# Nanobody mutations against a transcriptional regulator from Bifidobacterium crudilactis

Target, the transcriptional regulator: MTSSEDYVTYVMDQARGPWALRQRKMFGDFMVYVNDRPILLLCDDQTFVKIVPQLDGLMKDAACAAPYAGAKKHYILDVDDAEHVRRVLSVLEPITPLPKARKRRT

Starting nanobody binder, numbered sequentially along its chain: QVQLVESGGGLVQAGDSLRVSCAGSGFEVDLADTGWFRQAPGKEREFVASIDPFVDIEYADSVRGRFTISRDNAESMMYLQMNSLKPEDTAVYYCAANLRIISDPRNPGRYSYWGQGTQVTVSS

Predicted starting complex, target first:
């Protein structure tokens, strides 16, 4: 099962903020990047973010579920609340690694 | 069609470094759960390292601090940099992938696609 194009467009619109957004199609899903960091997993017209201690307060009332059988549990993000989405992204963006590790000089 | 092909194995001495590579085709390497496993003669495959689409990385305790997993999606490559090699690192090294995110990246049964392996031999 995949997320619809209309759903992805809606989520991208709700996630607008002081960051660049882009998306890539996965097998059956979409990944939304915030400043090139992979943060939102869109699956089955739902939006998932990984469970991290930095979200304990913001997501205390959120449901947790695996996006599909065999996946680890994630928080389900209420994308209808754009202010909540923006706060969650503000927490996740600075703590999420870029997809490509940078070499460090010694 | 998804294919994985390892390369870069060889014979090295204890303390040496070696990088093994995995060429992936038929999928985007940075959007899959990918990992490295190894198998010594007469033993089960054991987990070495994994990285997922969120860039969550895990290492087996025996290699943590010595091995580094990485990917280059533009080149369709996955890498395992192995430093401070020991004789107990001698094994056939396999790359593995699953196109959807998995809950237990340490379990080889969670990966749908495997390479044929590359031999790494570390002499004392």
């Amino acid at each position: 099962m995949t997320s619809s194009e209309d759903y992805v467009t809606y989520v991208m619109d709700q996630a607008r903020g002081p960051w660049a957004l882009r998306q890539r199609k996965m097998f059956g899903d979409f990944m939304v990047y915030v400043n090139d960091r992979p943060i939102l997993l869109l699956c089955d017209d739902q939006t998932f973010v990984k469970i991290v201690p930095q979200l304990d307060g913001l997501m205390k009332d959120a449901a947790c579920a695996a996006p599909y059988a065999g996946a680890k549990k994630h928080y389900i993000l209420d994308v209808d609340d754009a202010e909540h989405v923006r706060r969650v992204l503000s927490v996740l963006e600075p703590i999420t690694p870029l997809p490509k590790a940078r070499k460090r000089r010694t | 069609q998804v294919q994985l092909v390892e390369s870069g194995g060889g014979l090295v001495q204890a303390g040496d470094s070696l990088r093994v590579s995995c060429a992936g085709s038929g999928f985007e390497v940075d959007l899959a759960d990918t990992g490295w496993f190894r198998q010594a003669p007469g033993k089960e495959r054991e987990f070495v390292a994994s990285i997922d689409p969120f860039v969550d990385i895990e290492y087996a305790d025996s290699v943590r601090g010595r091995f580094t997993i990485s990917r280059d999606n533009a080149e369709s490559m996955m890498y395992l940099q192995m430093n401070s090699l020991k004789p107990e690192d001698t094994a056939v090294y396999y790359c593995a992938a699953n196109l959807r995110i998995i809950s237990d990246p340490r379990n080889p049964g969670r990966y749908s696609y495997w390479g044929q392996g590359t031999q790494v031999t570390v002499s004392s």

All structures and binding effects described here were computed rather than measured.

## Design 1

Here V to M at position 55, in the binder's CDR2, kept predicted binding steady. Valine had packed against target P97 and P99, and the longer methionine also reached target P38. Binder F54 lost its contact with target K50, which may have offset that gain. The starting design was retained.

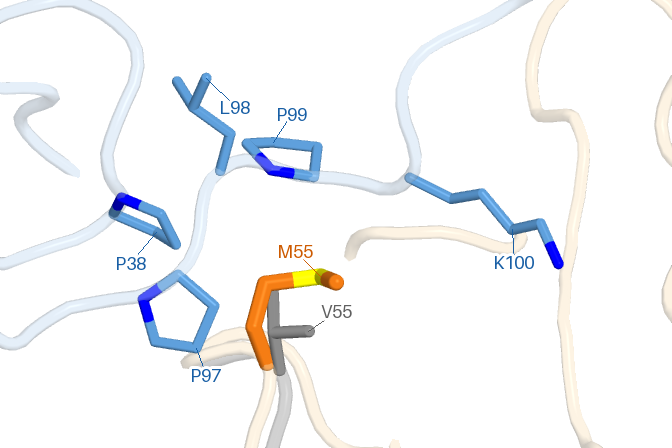
V to M at position 55 near target P38, P97 and P99, with the old side chain gray, the new one orange and target residues blue. Each close-up shows one of several predicted models, with close polar atoms joined by dashes; the text counts only contacts that most of the models share.

## Design 2

For the binder carrying L to F at position 99, in CDR3, predicted association was on par with the starting design. Both hydrophobic side chains rested against target F27, although binder R100 no longer did. The aromatic ring brought no evident advantage and was not adopted.

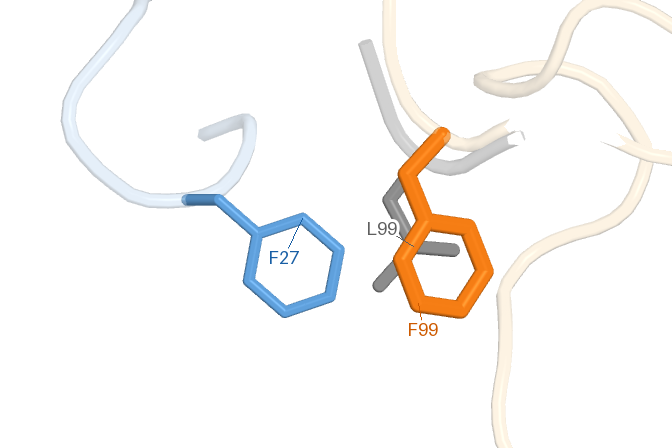
L to F at position 99 beside target F27.

## Design 3

Changing L to A at position 31, in CDR1, rendered the modelled binder less sticky toward the target. Leucine had touched target R24 and M26, whereas alanine reached only M26. A methyl group was probably too short to engage both, and leucine was kept.

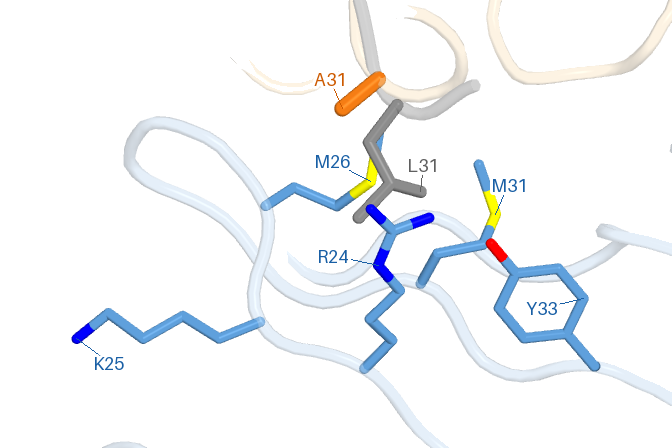
L to A at position 31 near target R24 and M26.

## Design 4

With L to G at position 99, the complex was predicted to bind less tightly than the starting design. Glycine scarcely grazed target F27, and binder R100 also lost that contact. Removing the side chain likely cost hydrophobic packing and may have loosened the loop, so the mutation was dropped.

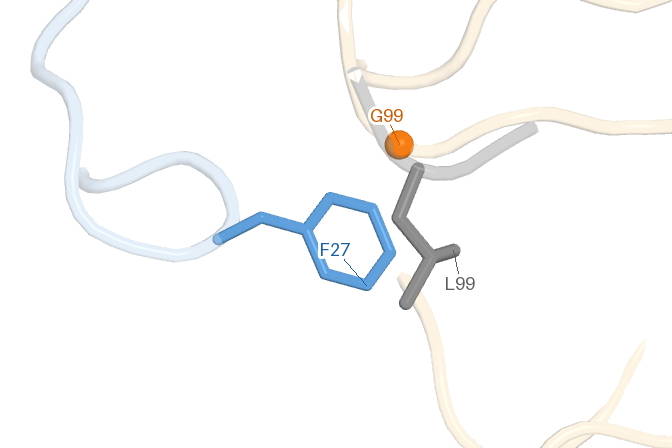
L to G at position 99 beside target F27.

## Design 5

Here L to W at position 99 lowered predicted binding. Tryptophan still lay against target F27, and binder E58 gained a salt bridge to target K72. Binder R100 lost contact with F27, but that had also happened harmlessly with phenylalanine. The contacts therefore did not explain the decline, though the indole may have been too bulky. Leucine stayed.

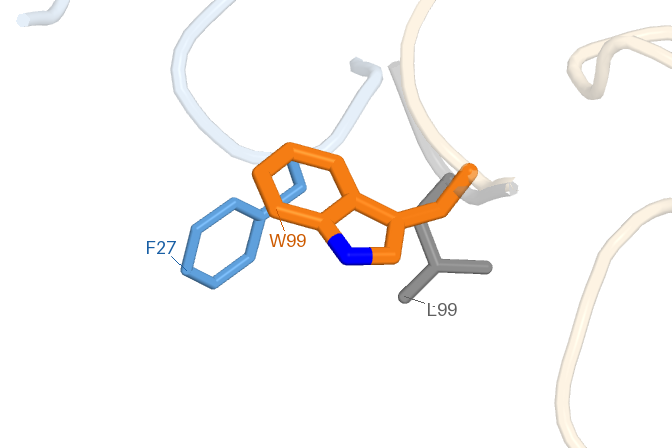
L to W at position 99 beside target F27.

## Design 6

For the binder carrying D to S at position 30 and L to F at position 99, predicted association was strongly disfavored relative to the starting design. No reliable binding arrangement emerged. Phenylalanine alone had been tolerated, so suspicion fell on the pairing or on the CDR1 serine, which could not replace the aspartate's salt bridge to target R24. Neither mutation was kept.

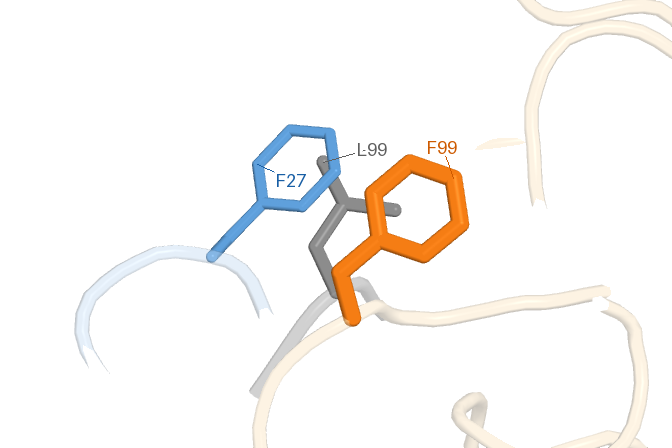
L to F at position 99 next to target F27.

## Design 7

Changing V to F at position 55 and R to N at position 100 made the binder far less sticky in the prediction. Its placement was too uncertain to assign contacts. Binder R100, in CDR3, had formed a salt bridge with target D29 and packed against target F27 and Y68. Asparagine lacked that charge and reach, but phenylalanine might equally have fitted poorly among the target's prolines. Both were discarded.

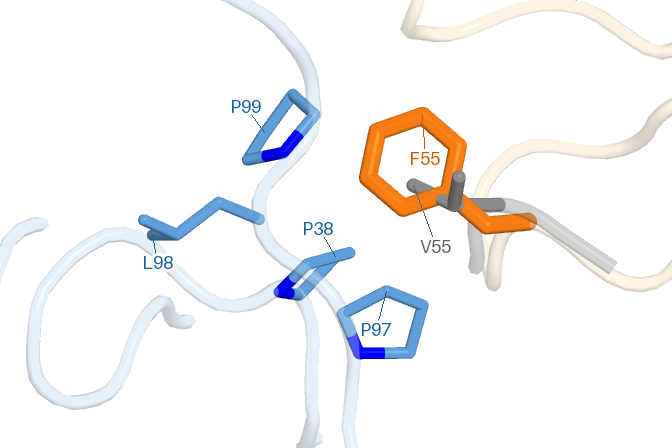
V to F at position 55 near target P38, P97 and P99.

## Design 8

With L to K at position 31, L to G at position 99 and S to E at position 103, the complex was expected to bind much less tightly than the starting design. The binder could not be positioned with confidence. Glycine had already been unfavorable alone, lysine might have repelled target R24, and glutamate might have disturbed the CDR3 serine's hydrogen bonds to target G70. None was retained.

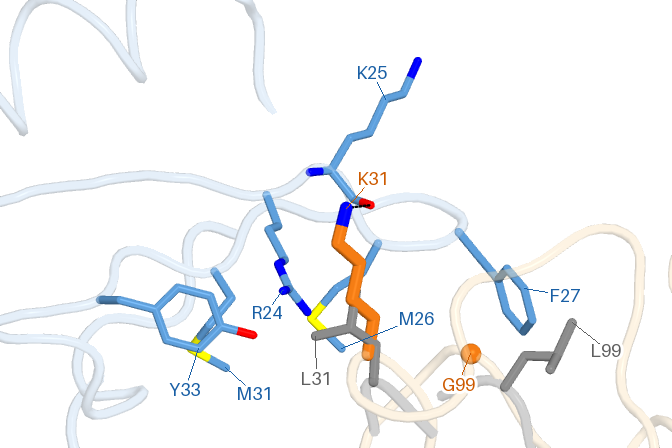
L to K at position 31 and L to G at position 99 near target R24, M26 and F27.

## Design 9

Here D to Y at position 30 and F to R at position 54 sharply lowered predicted binding, leaving no dependable model of the complex. Binder F54, in CDR2, had packed against target M31, P38, I39, K50 and H74, a partly nonpolar site probably unsuited to arginine. Tyrosine also removed a charge that had paired with target R24. The effects could not be separated, and both mutations were dropped.

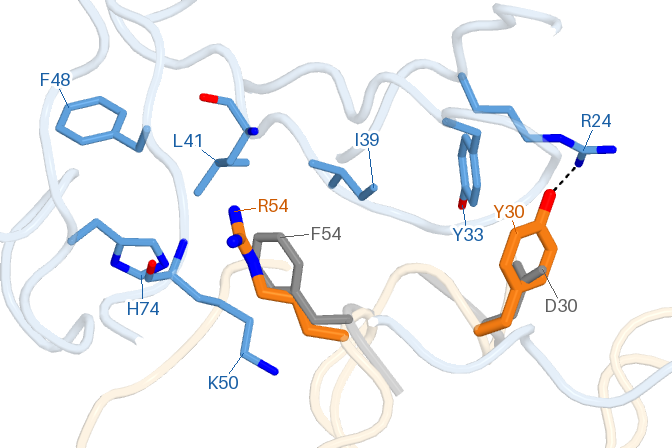
D to Y at position 30 and F to R at position 54 near target R24, I39, K50 and H74.

## Design 10

For the binder carrying D to Y at position 52, L to P at position 99 and I to L at position 101, computed association was heavily disfavored relative to the starting design, which was retained. The orientation on the target was unresolved. Binder D52, in CDR2, had only brushed target K72, while I101, in CDR3, had made a backbone hydrogen bond to target Y68. Proline could have distorted CDR3, but no individual cause was established.

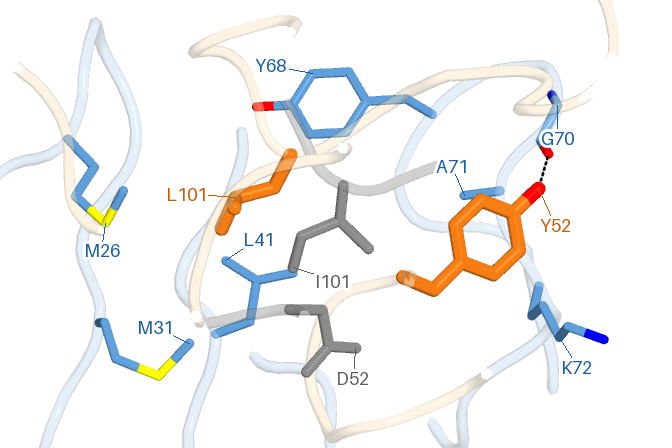
D to Y at position 52 and I to L at position 101 near target Y68, A71 and K72.

## Design 11

Changing F to M at position 54 rendered the modelled binder stickier toward the target. Methionine kept target M31 and I39, exchanged packing against P38, K50 and H74 for L40, L41 and V49, and made a backbone hydrogen bond to K50. Its flexible chain apparently fitted these hydrophobic residues better than a rigid ring. Binder I101 gained contact with target K72, while binder V55 left target P99 and binder D56 lost its salt bridge to K50. This became the best design so far.

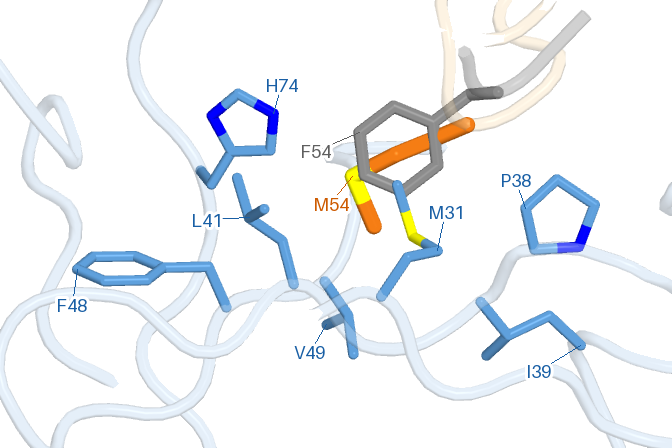
F to M at position 54 among target M31, I39, L41 and V49.

## Design 12

With I to L at position 101 and G to S at position 109, the complex was predicted to bind less tightly than the best design so far. Leucine kept the backbone hydrogen bond to target Y68 but packed against Y68 instead of target A71 and K72, and binder M54 lost target V49. Position 109, in CDR3, made no stable contact in either form. Shifted packing was thus a plausible cause, and neither mutation was adopted.

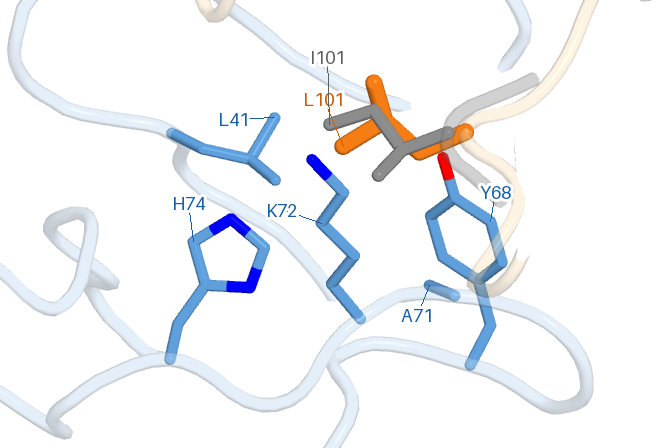
I to L at position 101 near target Y68, A71 and K72.

## Design 13

Here L to D at position 31, N to A at position 98 and S to A at position 103 together raised predicted binding. Binder D31 still touched target M26 and took over the salt bridge to target R24 from binder E28 and D30. Binder A103 preserved the backbone hydrogen bond with target G70 and the packing against K72, while CDR3 position 98 remained without lasting contact. The new charge pair may have helped, though it was not tested alone. All three mutations entered the best design so far.

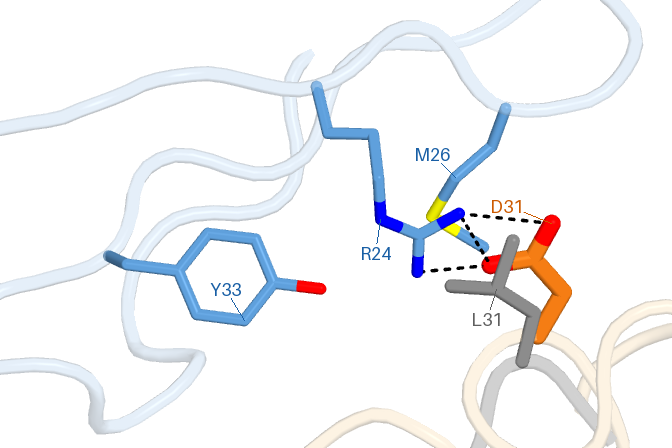
L to D at position 31 near target R24 and M26.

## Design 14

For the binder carrying V to M at position 55, I to L at position 101 and P to E at position 108, predicted association was disfavored relative to the best design so far. Methionine traded target T96 for P99, and leucine traded target A71, K72 and H74 for Y68. CDR3 position 108 had no persistent contact before or after. Binder R100 gained a backbone hydrogen bond to Y68, but binder M54 lost its own to target K50, and binder D56 left K72. Leucine was again a suspect, and the set was discarded.

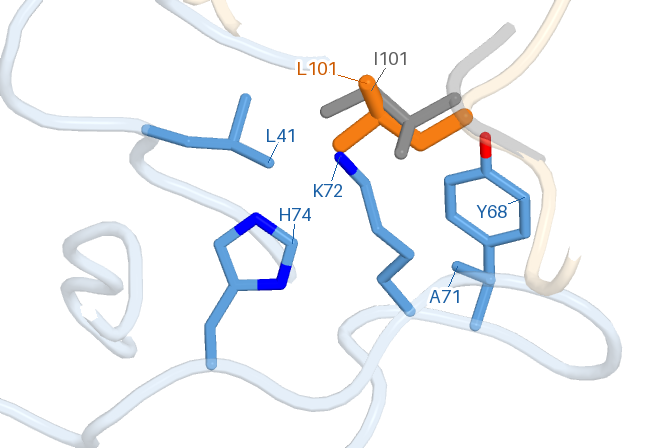
I to L at position 101 near target Y68, A71, K72 and H74.

## Design 15

Changing I to L at position 101 alone made the binder much less sticky in the prediction. Leucine still touched target H74 but lost packing against A71 and K72, and its backbone hydrogen bond moved from target Y68 to K72. Binder D56 also lost contact with K72. Because the two residues are isomers, side-chain shape probably mattered here. Isoleucine was retained.

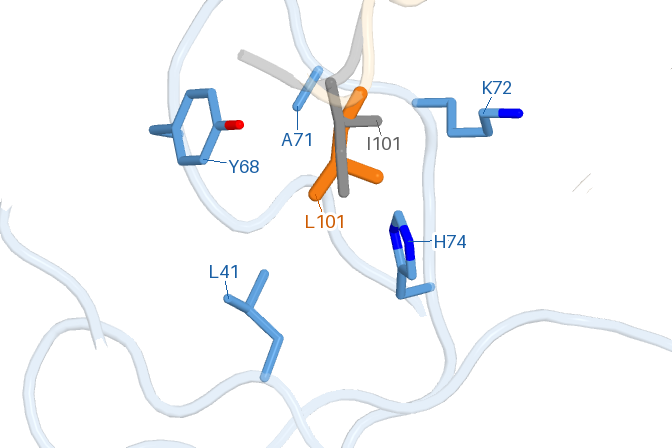
I to L at position 101 among target Y68, A71, K72 and H74.

## Design 16

With I to T at position 101, the complex was expected to bind far less tightly than the best design so far. The backbone hydrogen bond to target Y68 survived, but packing against A71, K72 and H74 vanished. Binder V55 and D56 lost target T96 and K72, respectively. Threonine shares isoleucine's beta branch, so the site seemed to need nonpolar bulk as well as shape. Isoleucine again stayed.

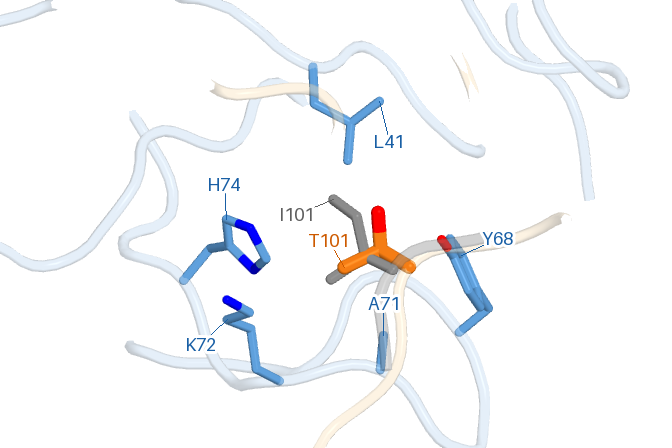
I to T at position 101 near target Y68, A71, K72 and H74.

## Design 17

Here V to M at position 55 and P to S at position 105 raised predicted binding. Methionine kept target P38 and P97 and reached P99 in place of T96, while binder D56 and I101 lost packing against target K72 and A71, respectively. CDR3 position 105 made no stable contact in either form. Methionine alone had been neutral in the starting design, so the gain may have depended on the serine or on earlier mutations. Both were carried into the best design so far.

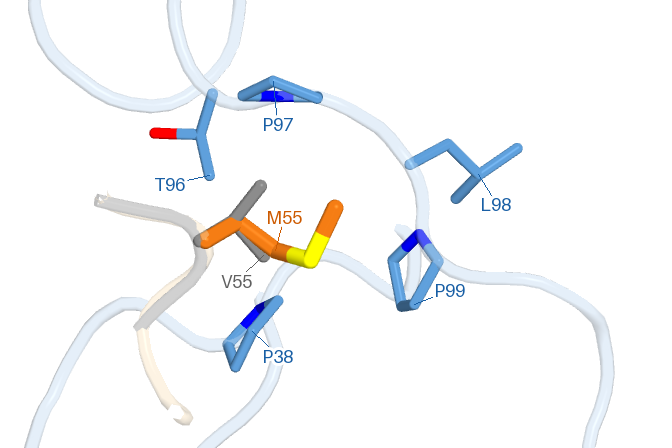
V to M at position 55 near target P38, T96, P97 and P99.

## Design 18

For the binder carrying P to E at position 53, in CDR2, predicted association was strongly disfavored relative to the best design so far. Proline had packed against target M26, whereas glutamate only skimmed target M26, M31 and P38. Binder M54 lost target V49, and binder A103 lost packing against target K72. A flexible, charged residue probably suited this nonpolar surface poorly, and proline was kept.

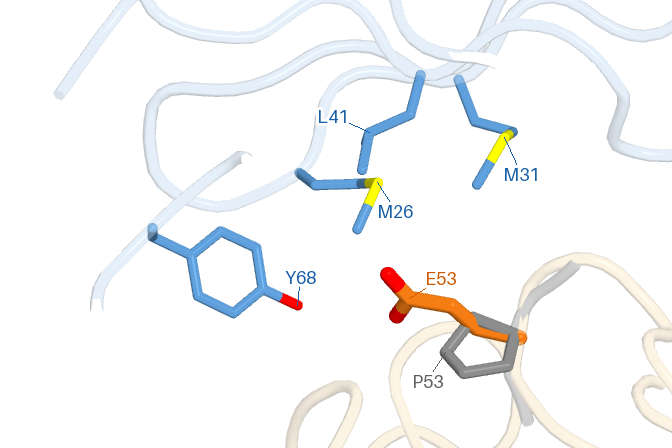
P to E at position 53 near target M26 and M31.

## Design 19

Changing M to W at position 54 and M to Y at position 55 left the modelled binder far less sticky. Tryptophan made contacts resembling the original phenylalanine's and hydrogen-bonded to target H74, but lost target L40, V49 and the backbone bond to K50. Tyrosine kept only target P99. Binder D56 regained its salt bridge to K50, yet binder D52 and D56 lost theirs to target K72, and framework D72 left target K100. The two rings together were probably too bulky, and neither was adopted.

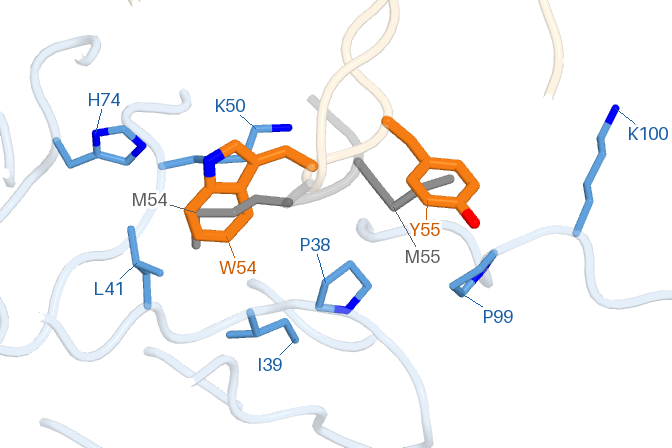
M to W at position 54 and M to Y at position 55 near target I39, K50, H74 and P99.

## Final design and interface preferences

Design 17 was the overall best, with a confidently modelled interface and far stronger predicted binding than the start. It carried D31, M54, M55, A98, A103 and S105.

Final sequence: QVQLVESGGGLVQAGDSLRVSCAGSGFEVDDADTGWFRQAPGKEREFVASIDPMMDIEYADSVRGRFTISRDNAESMMYLQMNSLKPEDTAVYYCAAALRIIADSRNPGRYSYWGQGTQVTVSS

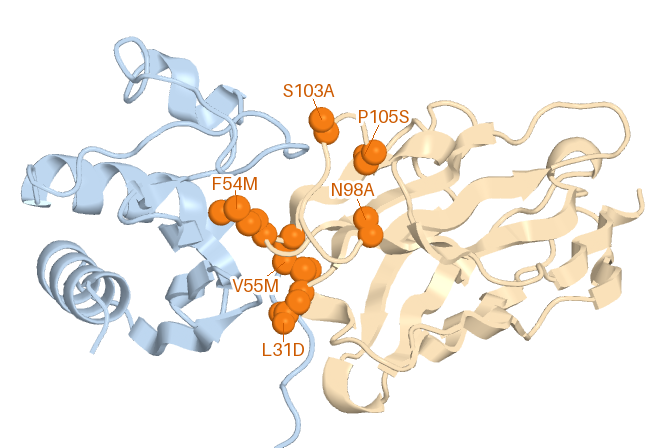
The whole final complex, with the target pale blue, the binder pale orange and side chains differing from the start as orange spheres.

The predictions favored a nonpolar CDR2: proline at 53 against target M26, flexible methionine at 54 against target M31, I39, L40, L41 and V49, and, less decisively, methionine at 55 among the target's prolines. In CDR3 they favored isoleucine at 101, beside target K72 and H74. The best design also kept binder R100 paired with target D29, and a small residue at 103 bonded through its backbone to target G70. Acidic binder residues met the target's basic ones: D31 with R24, E28 and D30 with R102, and D52 and D56 with K72.

The predictions disfavored alanine at 31, glutamate at 53, glycine or tryptophan at 99, leucine or threonine at 101, and paired large aromatics at 54 and 55. Removing the charge at 30 or 100 also accompanied large predicted losses, although only in combination with other mutations.